The target was a replication-relaxation family protein from Mycobacterium avium, possibly a single domain of it.

Target sequence: MTTPNTGGSDRLHVVLLRLLADHHNALTTAQLRDLATEDLDRVGGVPLVNEVVYRALRTLLRRGTVRRHRSGGRHVQWSLTPSGRAAVHTESRAQ

Starting nanobody, numbered sequentially along the chain: QVKLEESGGGSVQTGGSLRLTCAASGRLSSRGTMGWFRQAPGKEREFVSGIDRKPGLTGYADSVKGRFTISRDNAKNTVDLQMNSLKPEDTAIYYCAAYQSIGTLSVESRYYYWGQGTQVTVSS

Modelled complex:
Amino acid sequence: MTTPNTGGSDRLHVVLLRLLADHHNALTTAQLRDLATEDLDRVGGVPLVNEVVYRALRTLLRRGTVRRHRSGGRHVQWSLTPSGRAAVHTESRAQ
Amino acid sequence: QVKLEESGGGSVQTGGSLRLTCAASGRLSSRGTMGWFRQAPGKEREFVSGIDRKPGLTGYADSVKGRFTISRDNAKNTVDLQMNSLKPEDTAIYYCAAYQSIGTLSVESRYYYWGQGTQVTVSS
């Protein structure tokens, strides 16, 4: 048996929201994948793949914390909603 | 191994502008993240602005959006913070900081290298 689930879903969601809050412009799924991979790689883990990040973003979309936008290009861009910005503020409570 | 030196601080009237420069020496990768934090008297140090290696990947604290612009000169290994429409609440010691990868901009604990800080004072 490998290591039990350490709440990786929740960690990825928190990191994605923080990345979107930190960056001025909307970000593509691939940009978020690259940033999150570096940010989460404290233990030398496996790089994230687009599908995993996209599923996490779809979950955040369903929760109303992010919005999806397609601006003339083929790649979806993501940004925070007001609810998502509030969620990032709440997450800093625990460190 | 990496040394950061801030310059450009000083005093200015409300509505004025200042440009801070952070020069990095040593082995800071051109792919590294650089950022500005500030600490006002009696307050915790807070994120101001940051920039990572990807073009157009900059960020700003809500309190400075639209007034401050961060830019990077990879040839000179410098980062500038153009501060316009300054207000008294912008008065603080401004610190340049850096780390060797990309990721979040606002998380202070990610930053391993710090300058000594430069004072910015905005009078009424």

Nothing here was measured in an experiment; the structures and the effects on binding are all computational predictions.

The first candidate was Y99R, in the binder's CDR3, where the tyrosine had no lasting contact with the target. The predicted call was enhanced binding, and this became the working design. R99 formed a salt bridge with target D39, and the backbone of binder I102 gained a hydrogen bond to target E38, although binder R110 now lay near the like-charged target R11. A positive side chain beside two neighboring acids probably suited the site better than an unengaged aromatic ring.

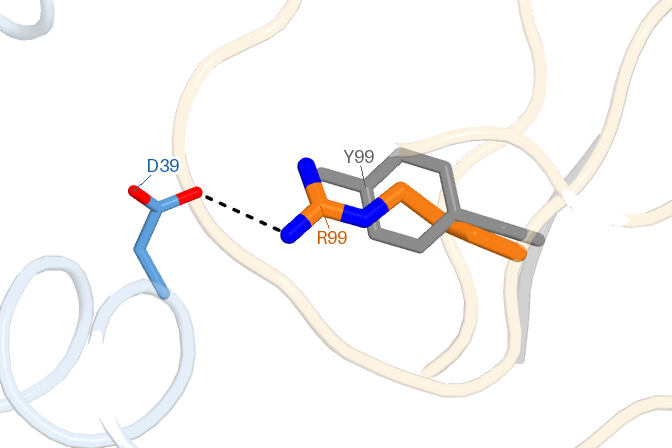
Y99R beside target D39, with the old side chain in gray, the new one in orange and target residues in blue. Here and below, any dashes link polar atoms that lie close in one sampled model; some don't hold up in repeat predictions, and the text doesn't count them.

Next came T58V in CDR2, where the threonine's backbone was hydrogen-bonded to the backbone of target H24. On this prediction the swap would make binding stronger, and it joined Y99R in the working design. Valine kept the same bond. Elsewhere, binder D62 gained a salt bridge with target R85, while binder R110 stopped packing against target D39. The local contacts did not explain the gain, though replacing a hydroxyl with a methyl of similar size may have favored a backbone shape suited to the pairing.

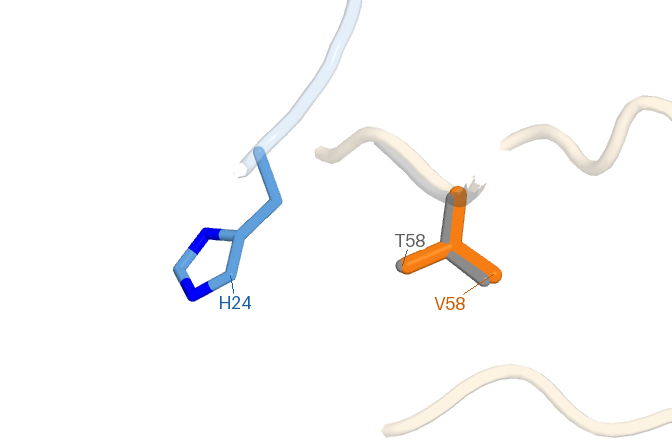
Position 58 in the T58V swap, with target H24.

S109A removed a CDR3 hydroxyl from a residue that had no stable partner on the target. The change left the binder's predicted affinity about where it was, and it was not adopted. Alanine found no partner either. The bridge from binder D62 to target R85 disappeared, which suggested that this contact contributed little.

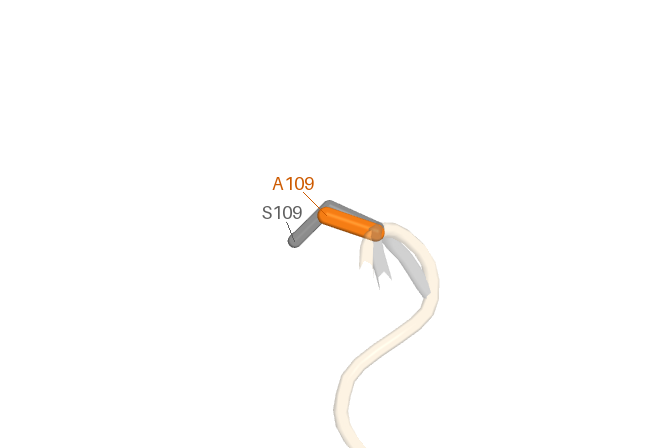
S109A, with no target residue near enough to be drawn.

V58T/V107D altered two loops at once. In CDR2, V58 paired with the backbone of target H24, and in CDR3, V107 rested against target R18. Predicted binding went down sharply, and the working design stood. T58 retained the backbone bond, and D107 made a salt bridge with R18. Part of the loss may have come from undoing T58V, and part from exchanging nonpolar packing for a carboxylate that had to shed water near other acids. The shares could not be assigned, but a new salt bridge was evidently no guarantee of improvement.

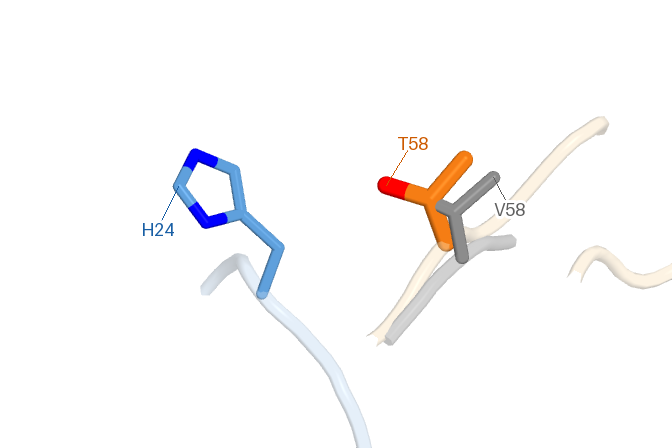
The V58T swap of this pair, with target H24.

R110P replaced the CDR3 arginine that formed a salt bridge with target D39. The computed verdict was greatly reduced binding, so R110 stayed. Proline lost the bridge and only grazed target R42. The missing charge pair was a likely cause, and proline's ring, which restricts the backbone and removes its amide hydrogen, may also have strained the loop.

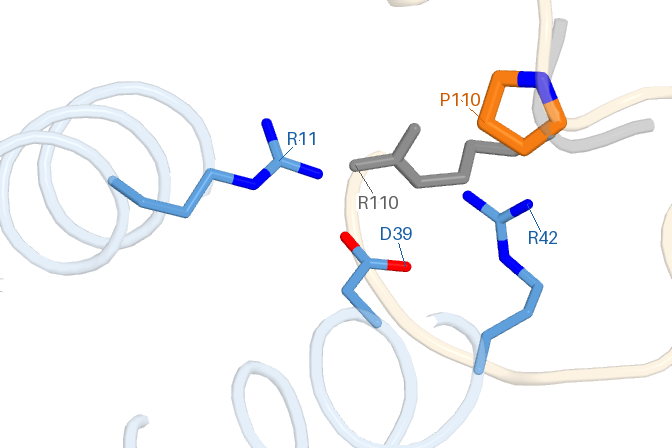
R110P with target R11, D39 and R42.

The following candidate was V58L/L105S. Besides the V58 backbone pairing with target H24, it involved CDR3 residue L105, which lay against target D22 and H23 and hydrogen-bonded to D22 through its backbone. By the prediction, the pair would make binding far weaker, and it was set aside. The binder could no longer be placed reliably on the target, so there were no new contacts to read. Serine may have been too small and polar to cover the leucine's site, or the longer residue at 58 may have disturbed the backbone pairing.

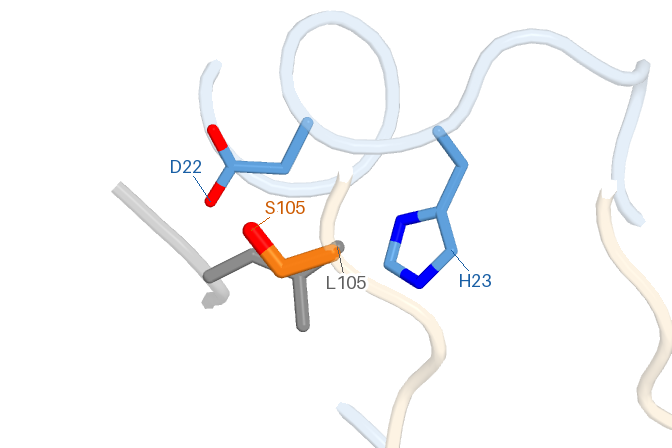
The L105S swap of this pair, with target D22 and H23.

R99K/S101N changed two CDR3 residues: R99, bridged to target D39, and S101, which leaned on target E38. Together the changes increased the binder's predicted affinity, and both entered the working design alongside V58. K99 made only glancing contact with D39, whereas N101 kept the packing on E38 and added a hydrogen bond to its backbone. In CDR2, binder R53 and K54 formed salt bridges with target E38 and D34, respectively. The bridges from binder R31 to target E38 and from binder D62 to target R85 were lost. The longer amide and the rearranged charge pairs plausibly improved the fit along this acidic helix, but neither swap could be credited alone.

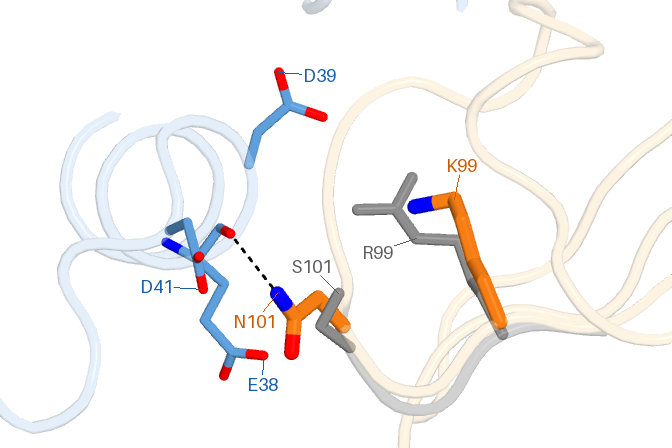
R99K/S101N with target E38, D39 and D41.

P55Y put an aromatic side chain at a CDR2 position where proline had no persistent target contact. Modelled binding stayed roughly level, and the proline was retained. Y55 packed against target D34 and hydrogen-bonded to it, binder R31 bridged to target D34 and E38, and binder L57 met target L27. In exchange, binder D52 lost its hydrogen bond to target H23, and target E38 lost both its bridge to binder R53 and its bond to the binder I102 backbone. The gains and losses appeared to cancel.

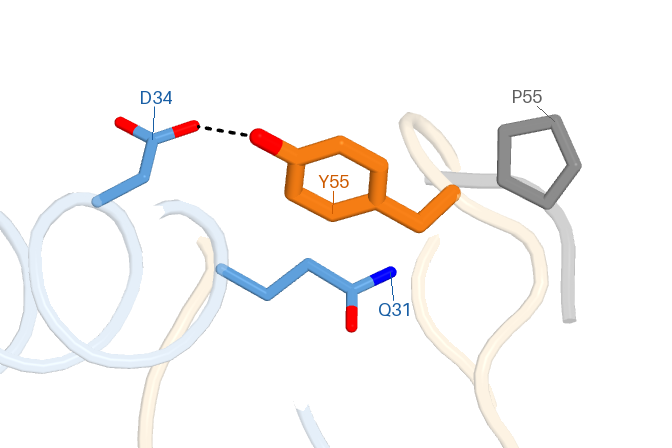
P55Y with target Q31 and D34.

Q100R added a positive charge in CDR3, where the glutamine merely brushed target E38. The prediction showed essentially no effect on binding, and the working design was unchanged. Arginine likewise only skimmed E38 and formed no salt bridge. A complementary charge seemed to offer little from a position that did not engage the acid.

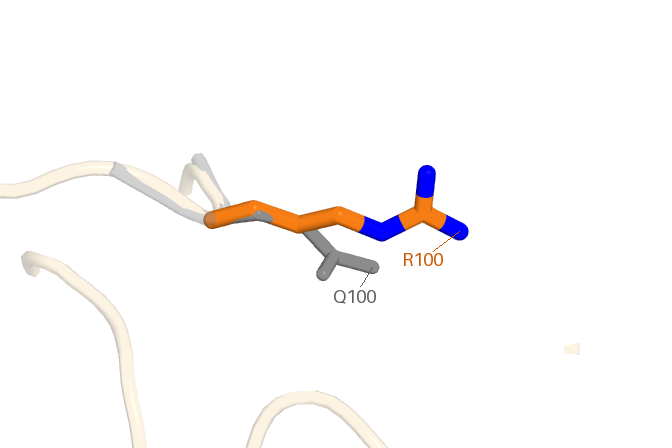
Q100R, with no target residue within drawing range.

G103A added a methyl group to a CDR3 glycine that lay in light contact with target L19, H23, L35 and D39. According to the model, this would make binding much weaker, and the glycine was kept. A103 packed against D39, but its neighbors in the binder lost hydrogen bonds: N101 to the backbone of target E38, the I102 backbone to E38, and the T104 backbone to D39. Glycine probably let the loop sit close to the target, or turn in a way alanine resists, so that even one methyl displaced the surrounding bonds.

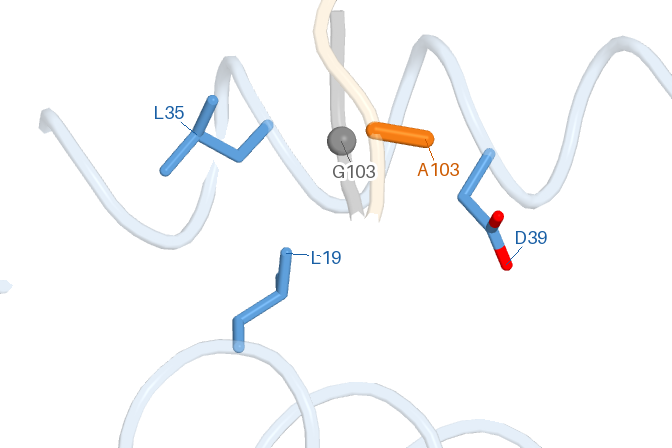
G103A with target L19, L35 and D39.

P55Y/S109A combined swaps in CDR2 and CDR3, at positions where neither original residue held on to the target. The binder's expected affinity was largely unaltered, and the pair was not carried forward. Y55 lay against target Q31 and D34 and hydrogen-bonded to D34, while A109 remained unengaged. Binder R31, L57 and I102 gained contacts with target E38, L27 and D34, respectively, but binder D52 again let go of target H23, as binder R53 did of E38. Two individually neutral swaps apparently had nothing to add to each other.

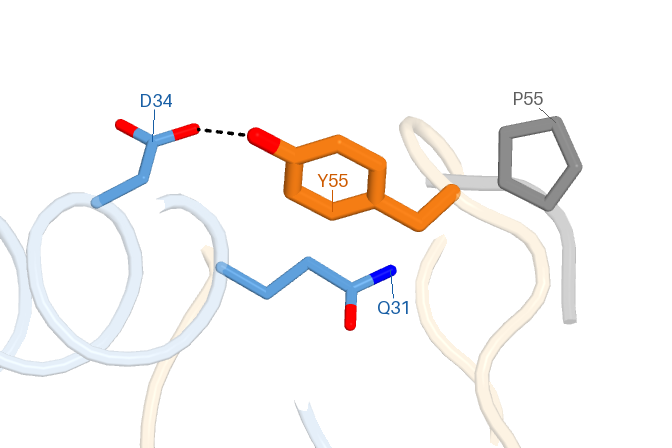
The P55Y swap of P55Y/S109A, with target Q31 and D34.

In P55Y/K99R, the unengaged CDR2 proline was replaced along with the CDR3 lysine that sat at the edge of target D39. Predicted binding held about steady, leaving the working design as it was. R99 restored the salt bridge with D39, and Y55 again packed and hydrogen-bonded with target D34, amid much the same exchange of surrounding contacts. Since P55Y alone had been neutral, arginine and lysine seemed about equally suitable at 99. Positive charge near the acids may have mattered more than a direct bridge.

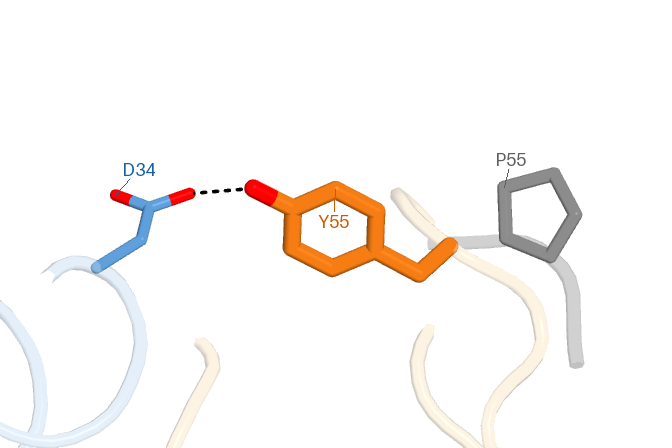
The P55Y swap of P55Y/K99R, with target D34.

L105M/R110M placed methionine at two CDR3 positions. L105 covered target D22 and H23, while R110 held target D39 by a salt bridge and a hydrogen bond to its backbone. The call from the prediction was reduced binding, and neither swap was kept. M105 reproduced the leucine's packing and backbone bond. M110, however, left D39 and just reached target Q95, and the binder I102 backbone lost its bond to target E38. Loss of the arginine was the likelier cause, consistent with R110P, although a cost from L105M could not be excluded.

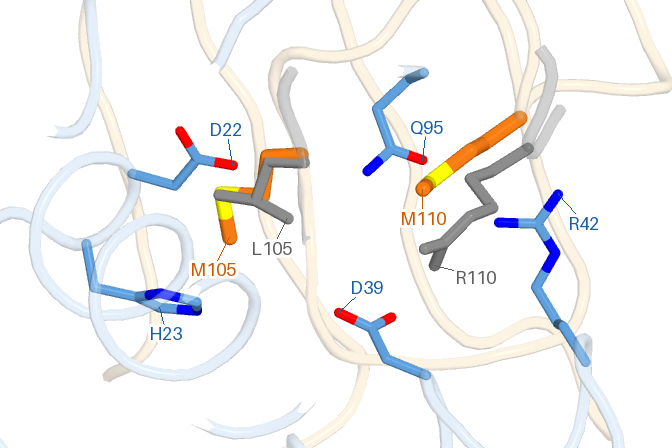
L105M/R110M with target D22, H23, D39, R42 and Q95.

K54Y/L105K removed a lysine from CDR2 and introduced one in CDR3. K54 had been bridged to target D34, and L105 had been seated against target D22 and H23. The pair was predicted to make binding far weaker and was dropped. No dependable bound arrangement emerged. Losing the D34 bridge could have contributed, as could forcing a charge into a site that apparently preferred nonpolar packing, even beside an aspartate. Both candidates with a polar residue at 105 lacked a reliable placement, but each carried a second swap.

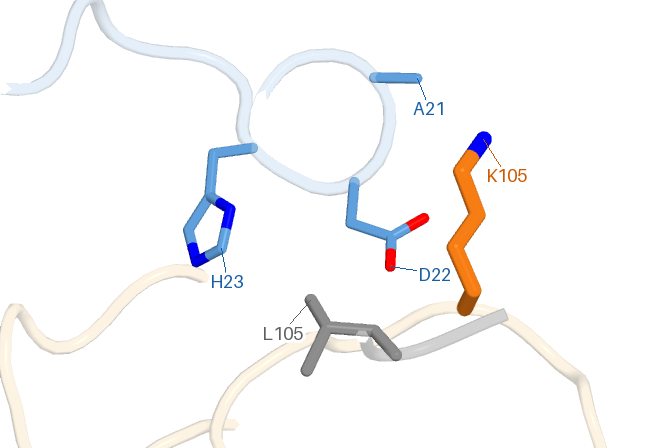
The L105K swap of this pair, with target A21, D22 and H23.

V58T was then examined alone, at the CDR2 valine paired with the backbone of target H24. The change decreased the binder's computed affinity, so valine remained. Threonine made the same backbone bond, leaving the difference unexplained by contacts. Still, the preference for valine had now appeared in both directions and in two sequence backgrounds.

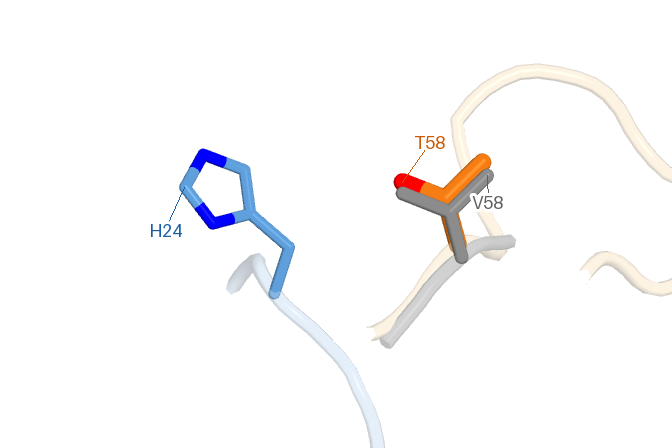
V58T on its own, with target H24.

G59M introduced a long side chain at the adjacent CDR2 glycine, which lightly touched target D22, H23 and H24. Predicted binding fell steeply, and the swap was rejected. The model offered no trustworthy placement of the binder. With the two backbones so close at position 58, there was probably no room for methionine next door.

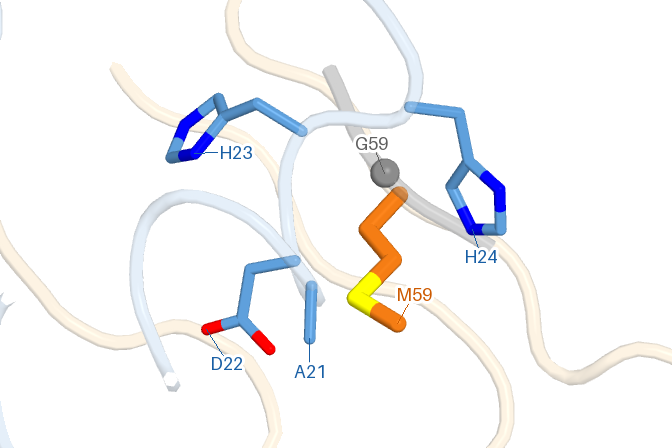
G59M with target A21, D22, H23 and H24.

The best design overall was the one reached with R99K/S101N, which differed from the start by T58V/Y99K/S101N. It was predicted to bind far better than the starting nanobody, and its interface was modelled with confidence.

Final sequence: QVKLEESGGGSVQTGGSLRLTCAASGRLSSRGTMGWFRQAPGKEREFVSGIDRKPGLVGYADSVKGRFTISRDNAKNTVDLQMNSLKPEDTAIYYCAAKQNIGTLSVESRYYYWGQGTQVTVSS

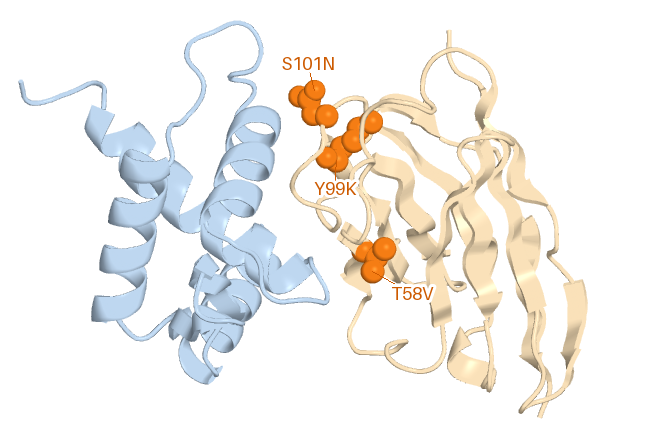
The whole final complex, with the target in pale blue, the binder in pale orange and the side chains that differ from the start as orange spheres.

The predictions favored a binder that met the target's acidic D34, E38 and D39 with well-placed positive charges and hydrogen bonds. In the binder, this meant arginine at 110 for D39, lysine or arginine at 99, and R53 and K54 facing E38 and D34. CDR3 carried much of the interface, with N101 and I102 on target E38, T104 on target R18, L19 and D39, and L105 and S106 on target D22. Position 105 appeared to need a sizeable nonpolar side chain. In CDR2, binder D52 and L57 met target H23, and valine was preferred to threonine at 58, where the backbone paired with target H24.

The predictions argued against replacing the binder's glycines at 59 and 103 or giving up R110. Polar residues at 105 and aspartate at 107 were also suspect, though only on the evidence of paired swaps. The changes tried at 55, 100 and 109 were tolerated without benefit. Across the series, added contacts tended to count for little when they displaced existing ones or disturbed the close approach of the two backbones.